# Designing a minibinder against a TRM5/TYW2-like methyltransferase

Our target was the TRM5/TYW2-like methyltransferase domain-containing protein from Paceibacterota bacterium.

Target sequence: MLIKVKNSGNYYVSNFMDIWTLKETLIDQQYEMFNKVKKGDLVIDVGAAIGDFSISVSKRAKKVIAYECDKERLSLMEKNIKLHRAKNIVIKDKKALSLNQILQQAEQVDFLKVDCEGCEYQIFKNASKKTLNKIQYLAMEAHLFNPQMQANFSALTENLKKNNLQVKIVNNQVHDYICYVFAERNKQLSGF

Starting binder sequence: MKKLVVLTRNQRGELGVIVYEELPDGRLRVTLEGVDEDDPEDVAELERELEDVPPSRRASPVFSDPEQRAEVVASVLDFLAGVERFAVAD

Here is the predicted structure of the unmutated complex.
């Protein structure tokens, strides 16, 4: 199924719920609410799905690294990358399990997007201070289905704050068990 | 001809529109766009999109309200069940 997004081009989708995803990513620019991808940025897109975010920001970024492990989503993402003629997207066709691994080859990530449907807590669980210090900006969809996830969410956000990231939390407009976490490196703090 | 228009507002209050349209050959076309309410051209285009759409085919949910959210999802599913084919790129 091919969907027209005015001023953003066409996208292959597999179901009608992807239409809402395209609206949130491309029309609302939900992940860029507090900080936009800039020219020269290194972007890492964890849970890249059909490639909507990666393709959109690839027009400004130096490089985009897109993680996706679902074969149907990967197939659509490859079709969408080809359709948009994006040249600076590197696909990692594997599940992202560790932030330390995701960021091990980078000295800095300018924009980190995380939307992996509940795996965000595992990714951040053992993230070192060294790894967290590489992050300039994080935009994350966090899932809060149950009390354990809610406790893990609290632990995750506290860890970001302890590592000099200013955290903003925005509730999802549609689902009460989803929120967005935005974290920005506080470059003007000089004290500890 | 069948047409469903879903009007949305994001958390910044910005208006968006999703148009589901059954083409004359029975295919479904879906179009997404943002609407700048301060731009007369955008408003005029939205008004043209709504010109032949009866009120029962217009949805304007408050997505923070679960009942209105469920009604929009049901309306989209009901409309899609009436369409024989989806729009396909060549």
């Amino acid at each position: 199924m091919l969907i027209k997004v005015k001023n953003s081009g066409n996208y292959y989708v597999s179901n009608f719920m992807d239409i809402w995803t395209l609206k949130e990513t491309l029309i609302d620019q939900q992940y860029e609410m507090f900080n936009k991808v800039k020219k020269g940025d290194l972007v890492i897109d964890v849970g890249a799905a059909i490639g909507d975010f990666s393709i959109s920001v690839s027009k400004r970024a130096k490089k985009v690294i897109a993680y996706e492990c679902d074969k149907e989503r990967l197939s659509l993402m490859e079709k969408n990358i080809k359709l948009h003629r994006a040249k600076n997207i590197v696909i990692k066709d594997k599940k992202a399990l560790s932030l330390n691994q995701i960021l091990q080859q980078a000295e800095q990530v300018d924009f980190l997007k995380v939307d992996c449907e509940g795996c965000e807590y595992q990714i951040f669980k053992n993230a070192s201070k060294k790894t967290l210090n590489k992050i300039q900006y994080l935009a994350m969809e966090a899932h809060l289905f149950n009390p354990q996830m809610q406790a893990n969410f609290s632990a995750l956000t506290e860890n970001l704050k302890k590592n000099n990231l200013q955290v903003k939390i925005v509730n999802n407009q549609v689902h009460d068990y989803i929120c967005y976490v935005f974290a920005e490196r506080n470059k003007q703090l000089s004290g500890f | 001809m069948k047409k469903l228009v879903v009007l949305t507002r994001n958390q910044r209050g910005e208006l968006g529109v999703i148009v589901y349209e059954e083409l004359p050959d029975g295919r479904l076309r879906v179009t997404l766009e943002g609407v700048d309410e301060d731009d007369p051209e955008d408003v005029a285009e939205l008004e043209r999109e709504l010109e032949d759409v009866p009120p029962s085919r217009r949805a304007s949910p408050v997505f923070s309200d679960p009942e209105q959210r469920a009604e929009v999802v049901a309306s989209v599913l009901d409309f899609l069940a009436g369409v024989e084919r989806f729009a396909v790129a060549d």

Every structure and binding effect here is a model's prediction, and none was measured in an experiment.

1. After N10D+E33D, the predicted affinity was lower than for the starting design. Binder N10 had hydrogen-bonded to target D28, and binder E33 had formed a salt bridge with target K6. The variant could not be placed reliably on the target. A negative charge beside target D28 may have been repelled, though either mutation could have been responsible. We kept the starting design as the parent sequence.

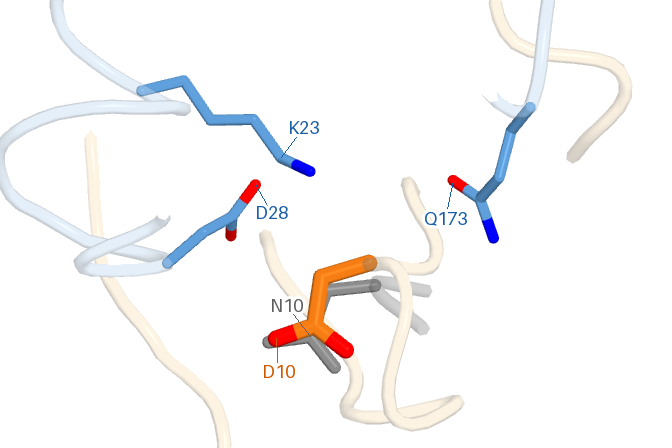
N10D near target K23, D28 and Q173, with the old side chain gray, the new one orange and target residues blue. Throughout, dashed lines are the polar contacts of just the one model drawn; some don't hold up in repeat predictions, and the text doesn't count them.

2. For N10Q+R69L, predicted binding went up, and this became the parent sequence. The binder shifted: its loop residue 10 left target D28, hydrogen-bonded to the backbone of target W20 and lay against W20 and K23. In the binder's second helix, residue 69 traded target V174 for a light touch on F16 and M17. Glutamine's extra reach plausibly helped, but we cannot divide the credit.

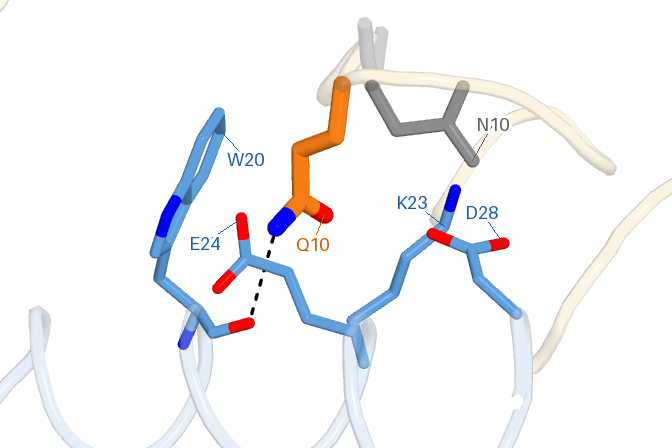
N10Q near target W20, K23, E24 and D28, with the old binder laid onto the new pose.

3. The modeling suggested that G16D+S64L greatly loosened binding, so the parent sequence stood. Binder G16, in the second strand, had grazed target K23, while binder loop residue S64 had rested on target V174. No dependable complex emerged. Perhaps aspartate did not fit where glycine had been, or leucine crowded the loop.

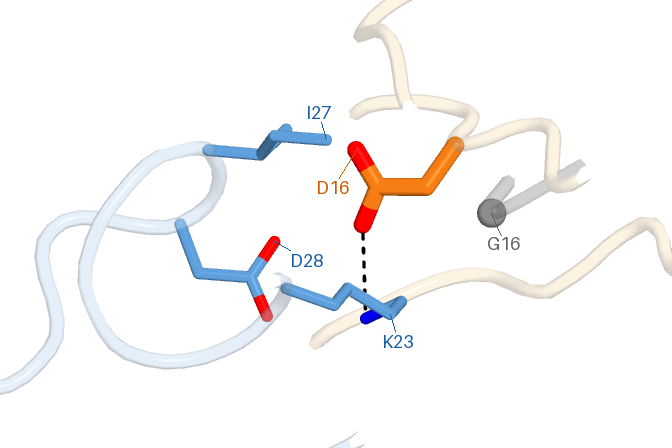
G16D near target K23, I27 and D28.

4. Relative to the parent sequence, R12H+L28H made a far poorer predicted binder and was dropped. Binder loop residue R12 had leaned on target M33, and binder L28, in the third strand, had only brushed target M1. Histidine may have lacked arginine's reach, but the variant's placement was too uncertain to tell.

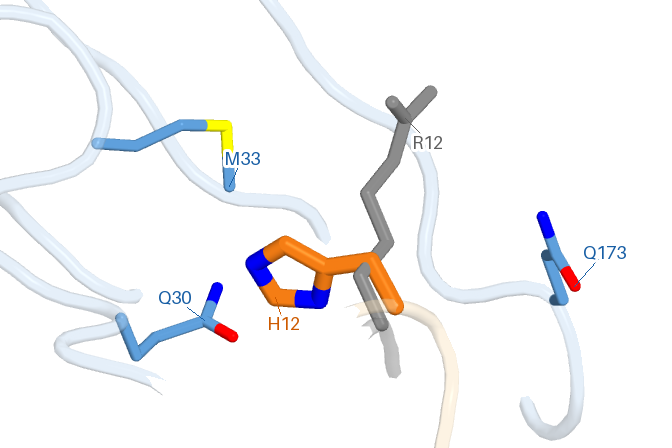
R12H near target Q30, M33 and Q173.

5. With T8N, the binder ranked far below the parent sequence in predicted binding, and we discarded it. Binder T8, in the first strand, had sat against target W20, and this mutation alone left no convincing complex. Threonine suits strands and offers a methyl group to an aromatic ring, so the more polar asparagine probably served both roles less well.

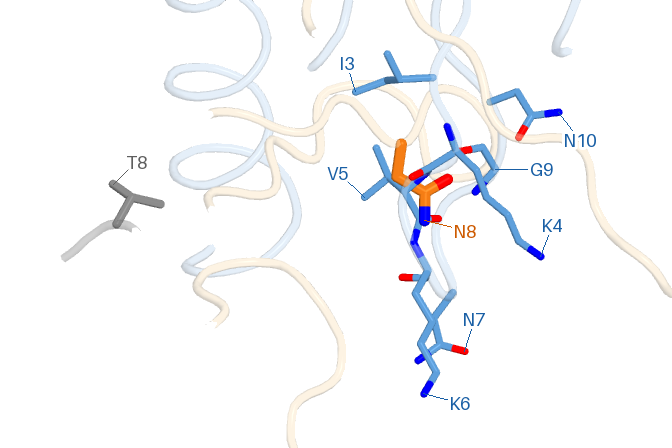
T8N laid onto the earlier design's pose, with target residues including I3, K4, V5 and K6.

6. Q10L+F63W was a large predicted loss for binding and was not kept. Binder Q10 and loop residue F63 had both touched target W20, and the variant found no clear binding position. Leucine's side chain cannot make glutamine's hydrogen bond, and tryptophan needs more room than phenylalanine, so either could have disturbed that patch.

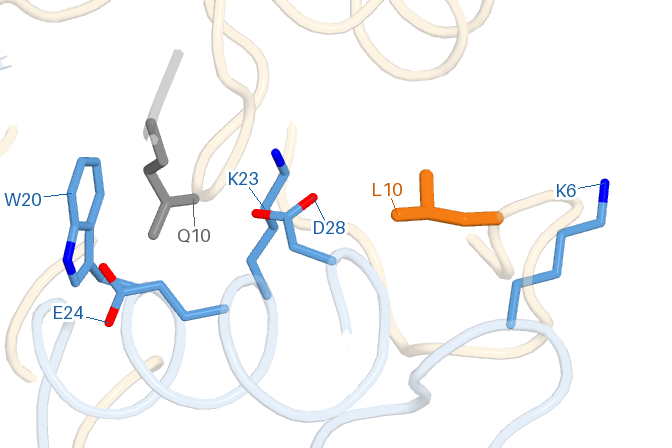
Q10L laid onto the earlier design's pose, with target residues including W20, K23, E24 and D28.

7. After Y20S, the computed affinity was far lower, and the parent sequence stayed. Binder Y20, in the second strand, had covered target I19; with serine, the model could not settle on a complex. Removing the large ring probably cost hydrophobic contact, support for the binder's own fold, or both.

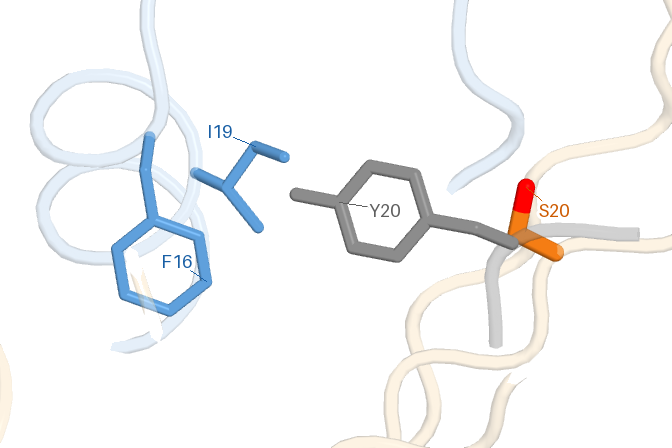
Y20S near target F16 and I19.

8. For Q10N+Q11P, predicted binding went down sharply, and we set the pair aside. Binder Q10 had hydrogen-bonded to the target backbone at W20, and binder Q11 had done so at N171 and Q173. The variant had no trustworthy placement. Asparagine is shorter, while proline restricts the loop and has no side-chain amide, so both attachments may have suffered.

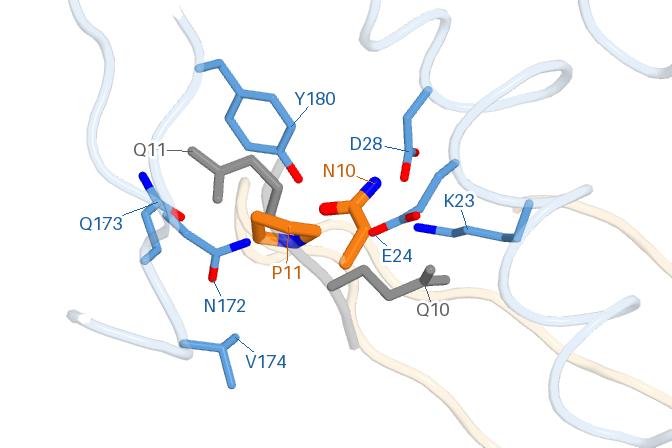
Q10N+Q11P laid onto the earlier design's pose, with target residues including K23, D28, N172, Q173 and Y180.

9. The modeling suggested that T31Q+L32M loosened binding severely, so neither mutation was retained. In the binder's third strand, T31 had touched target K4. Binder L32 had paired its backbone with target K4 and K6 and nestled among V5, I19, L22, K23 and I27. With no reliable complex to inspect, we can only infer that flexible methionine suited this pocket less, or that glutamine weakened the strand.

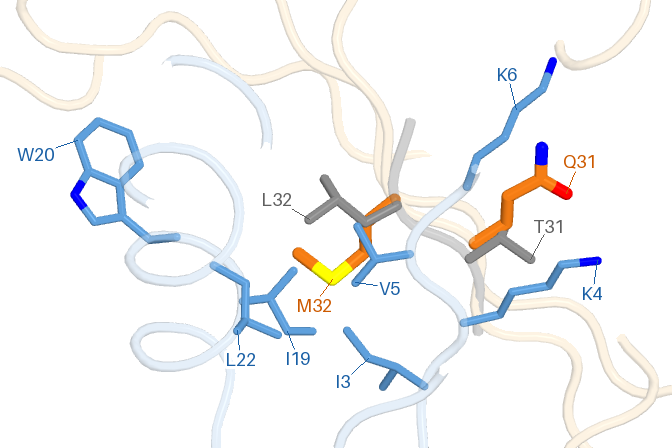
T31Q+L32M laid onto the earlier design's pose, with target residues including K4, V5, K6, I19 and L22.

10. Relative to the parent sequence, E14V+Y20F made a poorer predicted binder and was rejected. Binder loop residue 14 lost its backbone hydrogen bond to target K23 and merely skimmed I27. Binder F20 kept target I19 and added F16. Elsewhere, some contacts formed, but binder Q10 lost its hold on target W20. The lost hydrogen bonds may have outweighed the added hydrophobic contact.

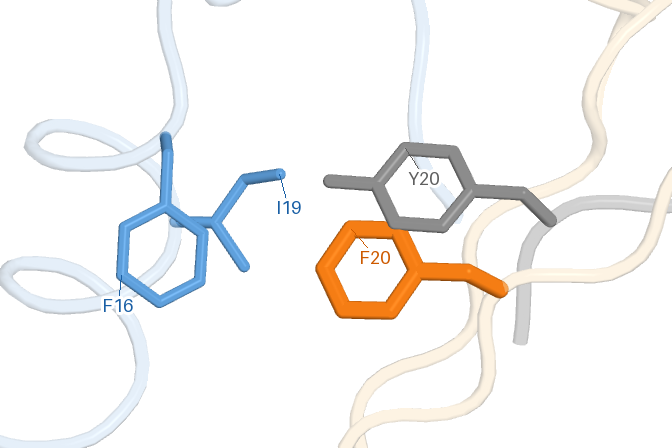
Y20F near target F16 and I19.

11. With F79G+L80A, the binder ranked above the parent sequence in predicted binding and replaced it. In the binder's second helix, L80 had only grazed target M1, and neither new residue made steady contact. Elsewhere, binder P66 gained target M17 and W20, and binder A70 gained F16, while binder V6, F63 and V72 lost contacts on that patch. The smaller residues may have let the helix settle differently.

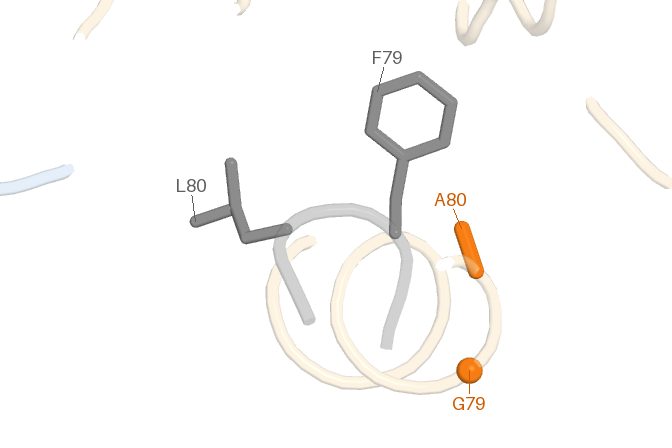
F79G+L80A, with the old binder laid onto the new pose and no target residue close enough to draw.

12. Q10N+G79F was a large loss for predicted binding, leaving the parent sequence unchanged. Both mutations restored starting residues, yet no credible complex formed. Shortening binder Q10 may have broken its hydrogen bond to target W20. Binder position 79 had made no steady target contact, but the returning ring could have acted through the fold.

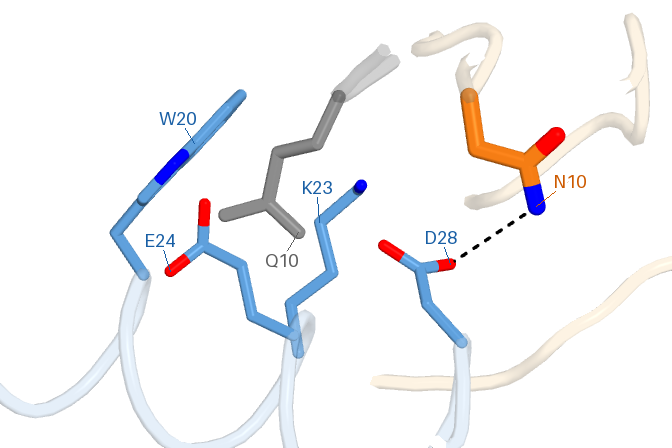
Q10N near target W20, K23, E24 and D28.

13. After G82D, the predicted affinity was higher, and we carried it forward. This binder loop position had no lasting target contact before or after. However, binder R12 gained target Q30, and binder D65 gained target V174. The benefit was presumably indirect, and the contacts did not reveal how it arose.

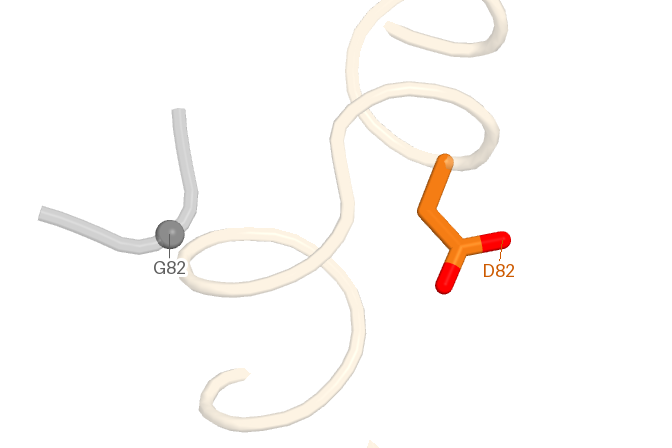
G82D, with the old binder laid onto the new pose and no target residue close enough to draw.

14. For Q11N+A70V, computed binding went down, so we kept the parent sequence. Binder N11 still hydrogen-bonded to the backbone of target Q173 but lost N171, N172 and Y180. Binder R12 lost target D28 and Q30, and binder T8 traded target W20 for K23. Binder V70 kept target F16 and added M17, which apparently did not compensate for the loop's reduced grip.

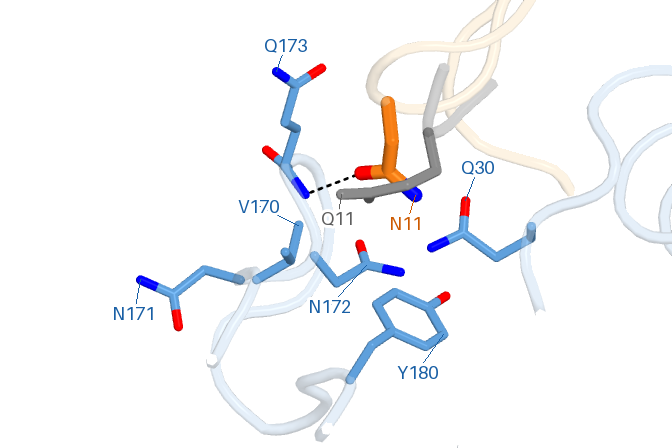
Q11N with target residues including Q30, N171, N172, Q173 and Y180.

15. The modeled complex suggested that E33R+D78A tightened binding, and this became the parent sequence. Binder residue 33, in the third strand, lost its salt bridge to target K6 but stayed against that lysine, so the bridge appeared dispensable. Binder residue 78, in the second helix, had no steady target contact in either form. These contacts did not explain the gain.

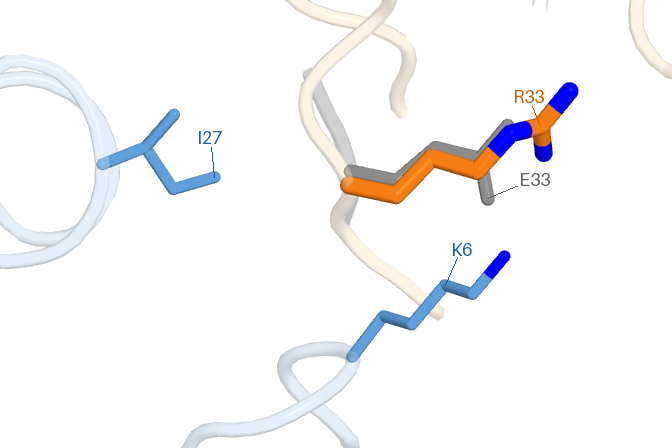
E33R near target K6 and I27.

16. Relative to the parent sequence, Q10R+Q11F made a far poorer predicted binder and was discarded. The binder's two glutamines had hydrogen-bonded to the target backbone at W20, N171 and Q173, and the variant could not be positioned with confidence. Phenylalanine's ring cannot make those bonds, and arginine may have been too long, or repelled by target K23.

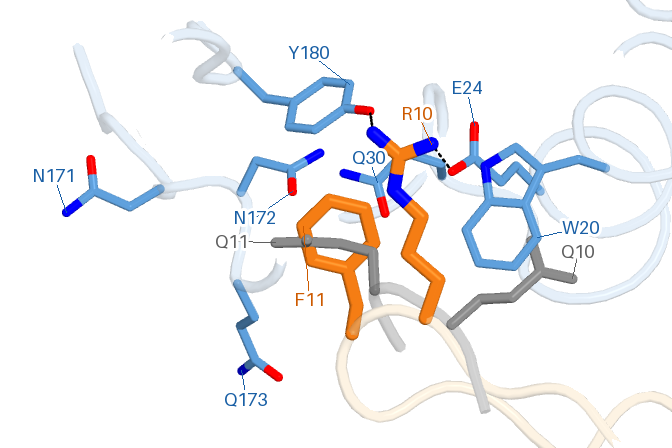
Q10R+Q11F with target residues including W20, E24, Q30, N171, Q173 and Y180.

Our best design was therefore variant 15, carrying N10Q+E33R+R69L+D78A+F79G+L80A+G82D. Its predicted binding was far better than that of the starting design, and its interface was modeled with confidence.

Final binder sequence: MKKLVVLTRQQRGELGVIVYEELPDGRLRVTLRGVDEDDPEDVAELERELEDVPPSRRASPVFSDPEQLAEVVASVLAGAADVERFAVAD

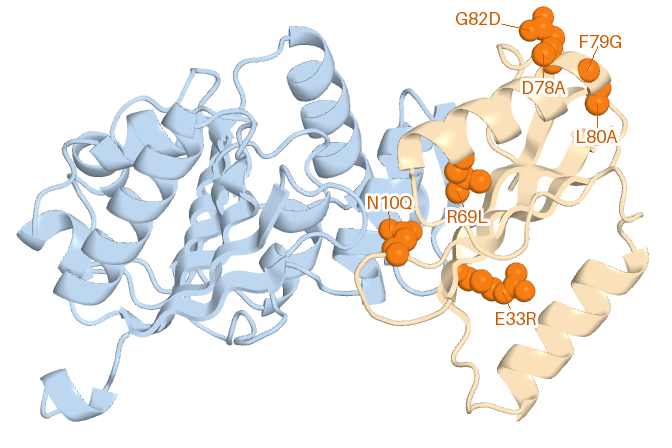
The whole final complex, with the target pale blue, the binder pale orange and side chains that differ from the start as orange spheres.

So what did this target want? First, the predictions favored a polar binder loop that reached the target's backbone: Q10 to target W20, Q11 to target N171 and Q173, and R12 to target D28 and Q29. Every variant replacing one of these long side chains fared worse, although each carried two mutations.

Second, they favored strand pairing between binder V30 and L32 and target K4 and K6, with the leucine filling a largely hydrophobic pocket. Binder E45 supplied a salt bridge to target K6, while binder position 33 did not need to be acidic.

Third, they favored nonpolar cover for target F16, M17, I19 and W20, provided by binder T8, I18, P66, L69, A70 and V73. Binder Y20 also seemed worth keeping, although it was not among the final contacts. Away from the interface, they preferred small residues at binder positions 79 and 80, tested together, and aspartate at 82.

The clearest things to avoid were T8N and Y20S, each a large predicted loss on its own. The predictions also argued against adding hydrophobic contact at the expense of the binder loop's hydrogen bonds.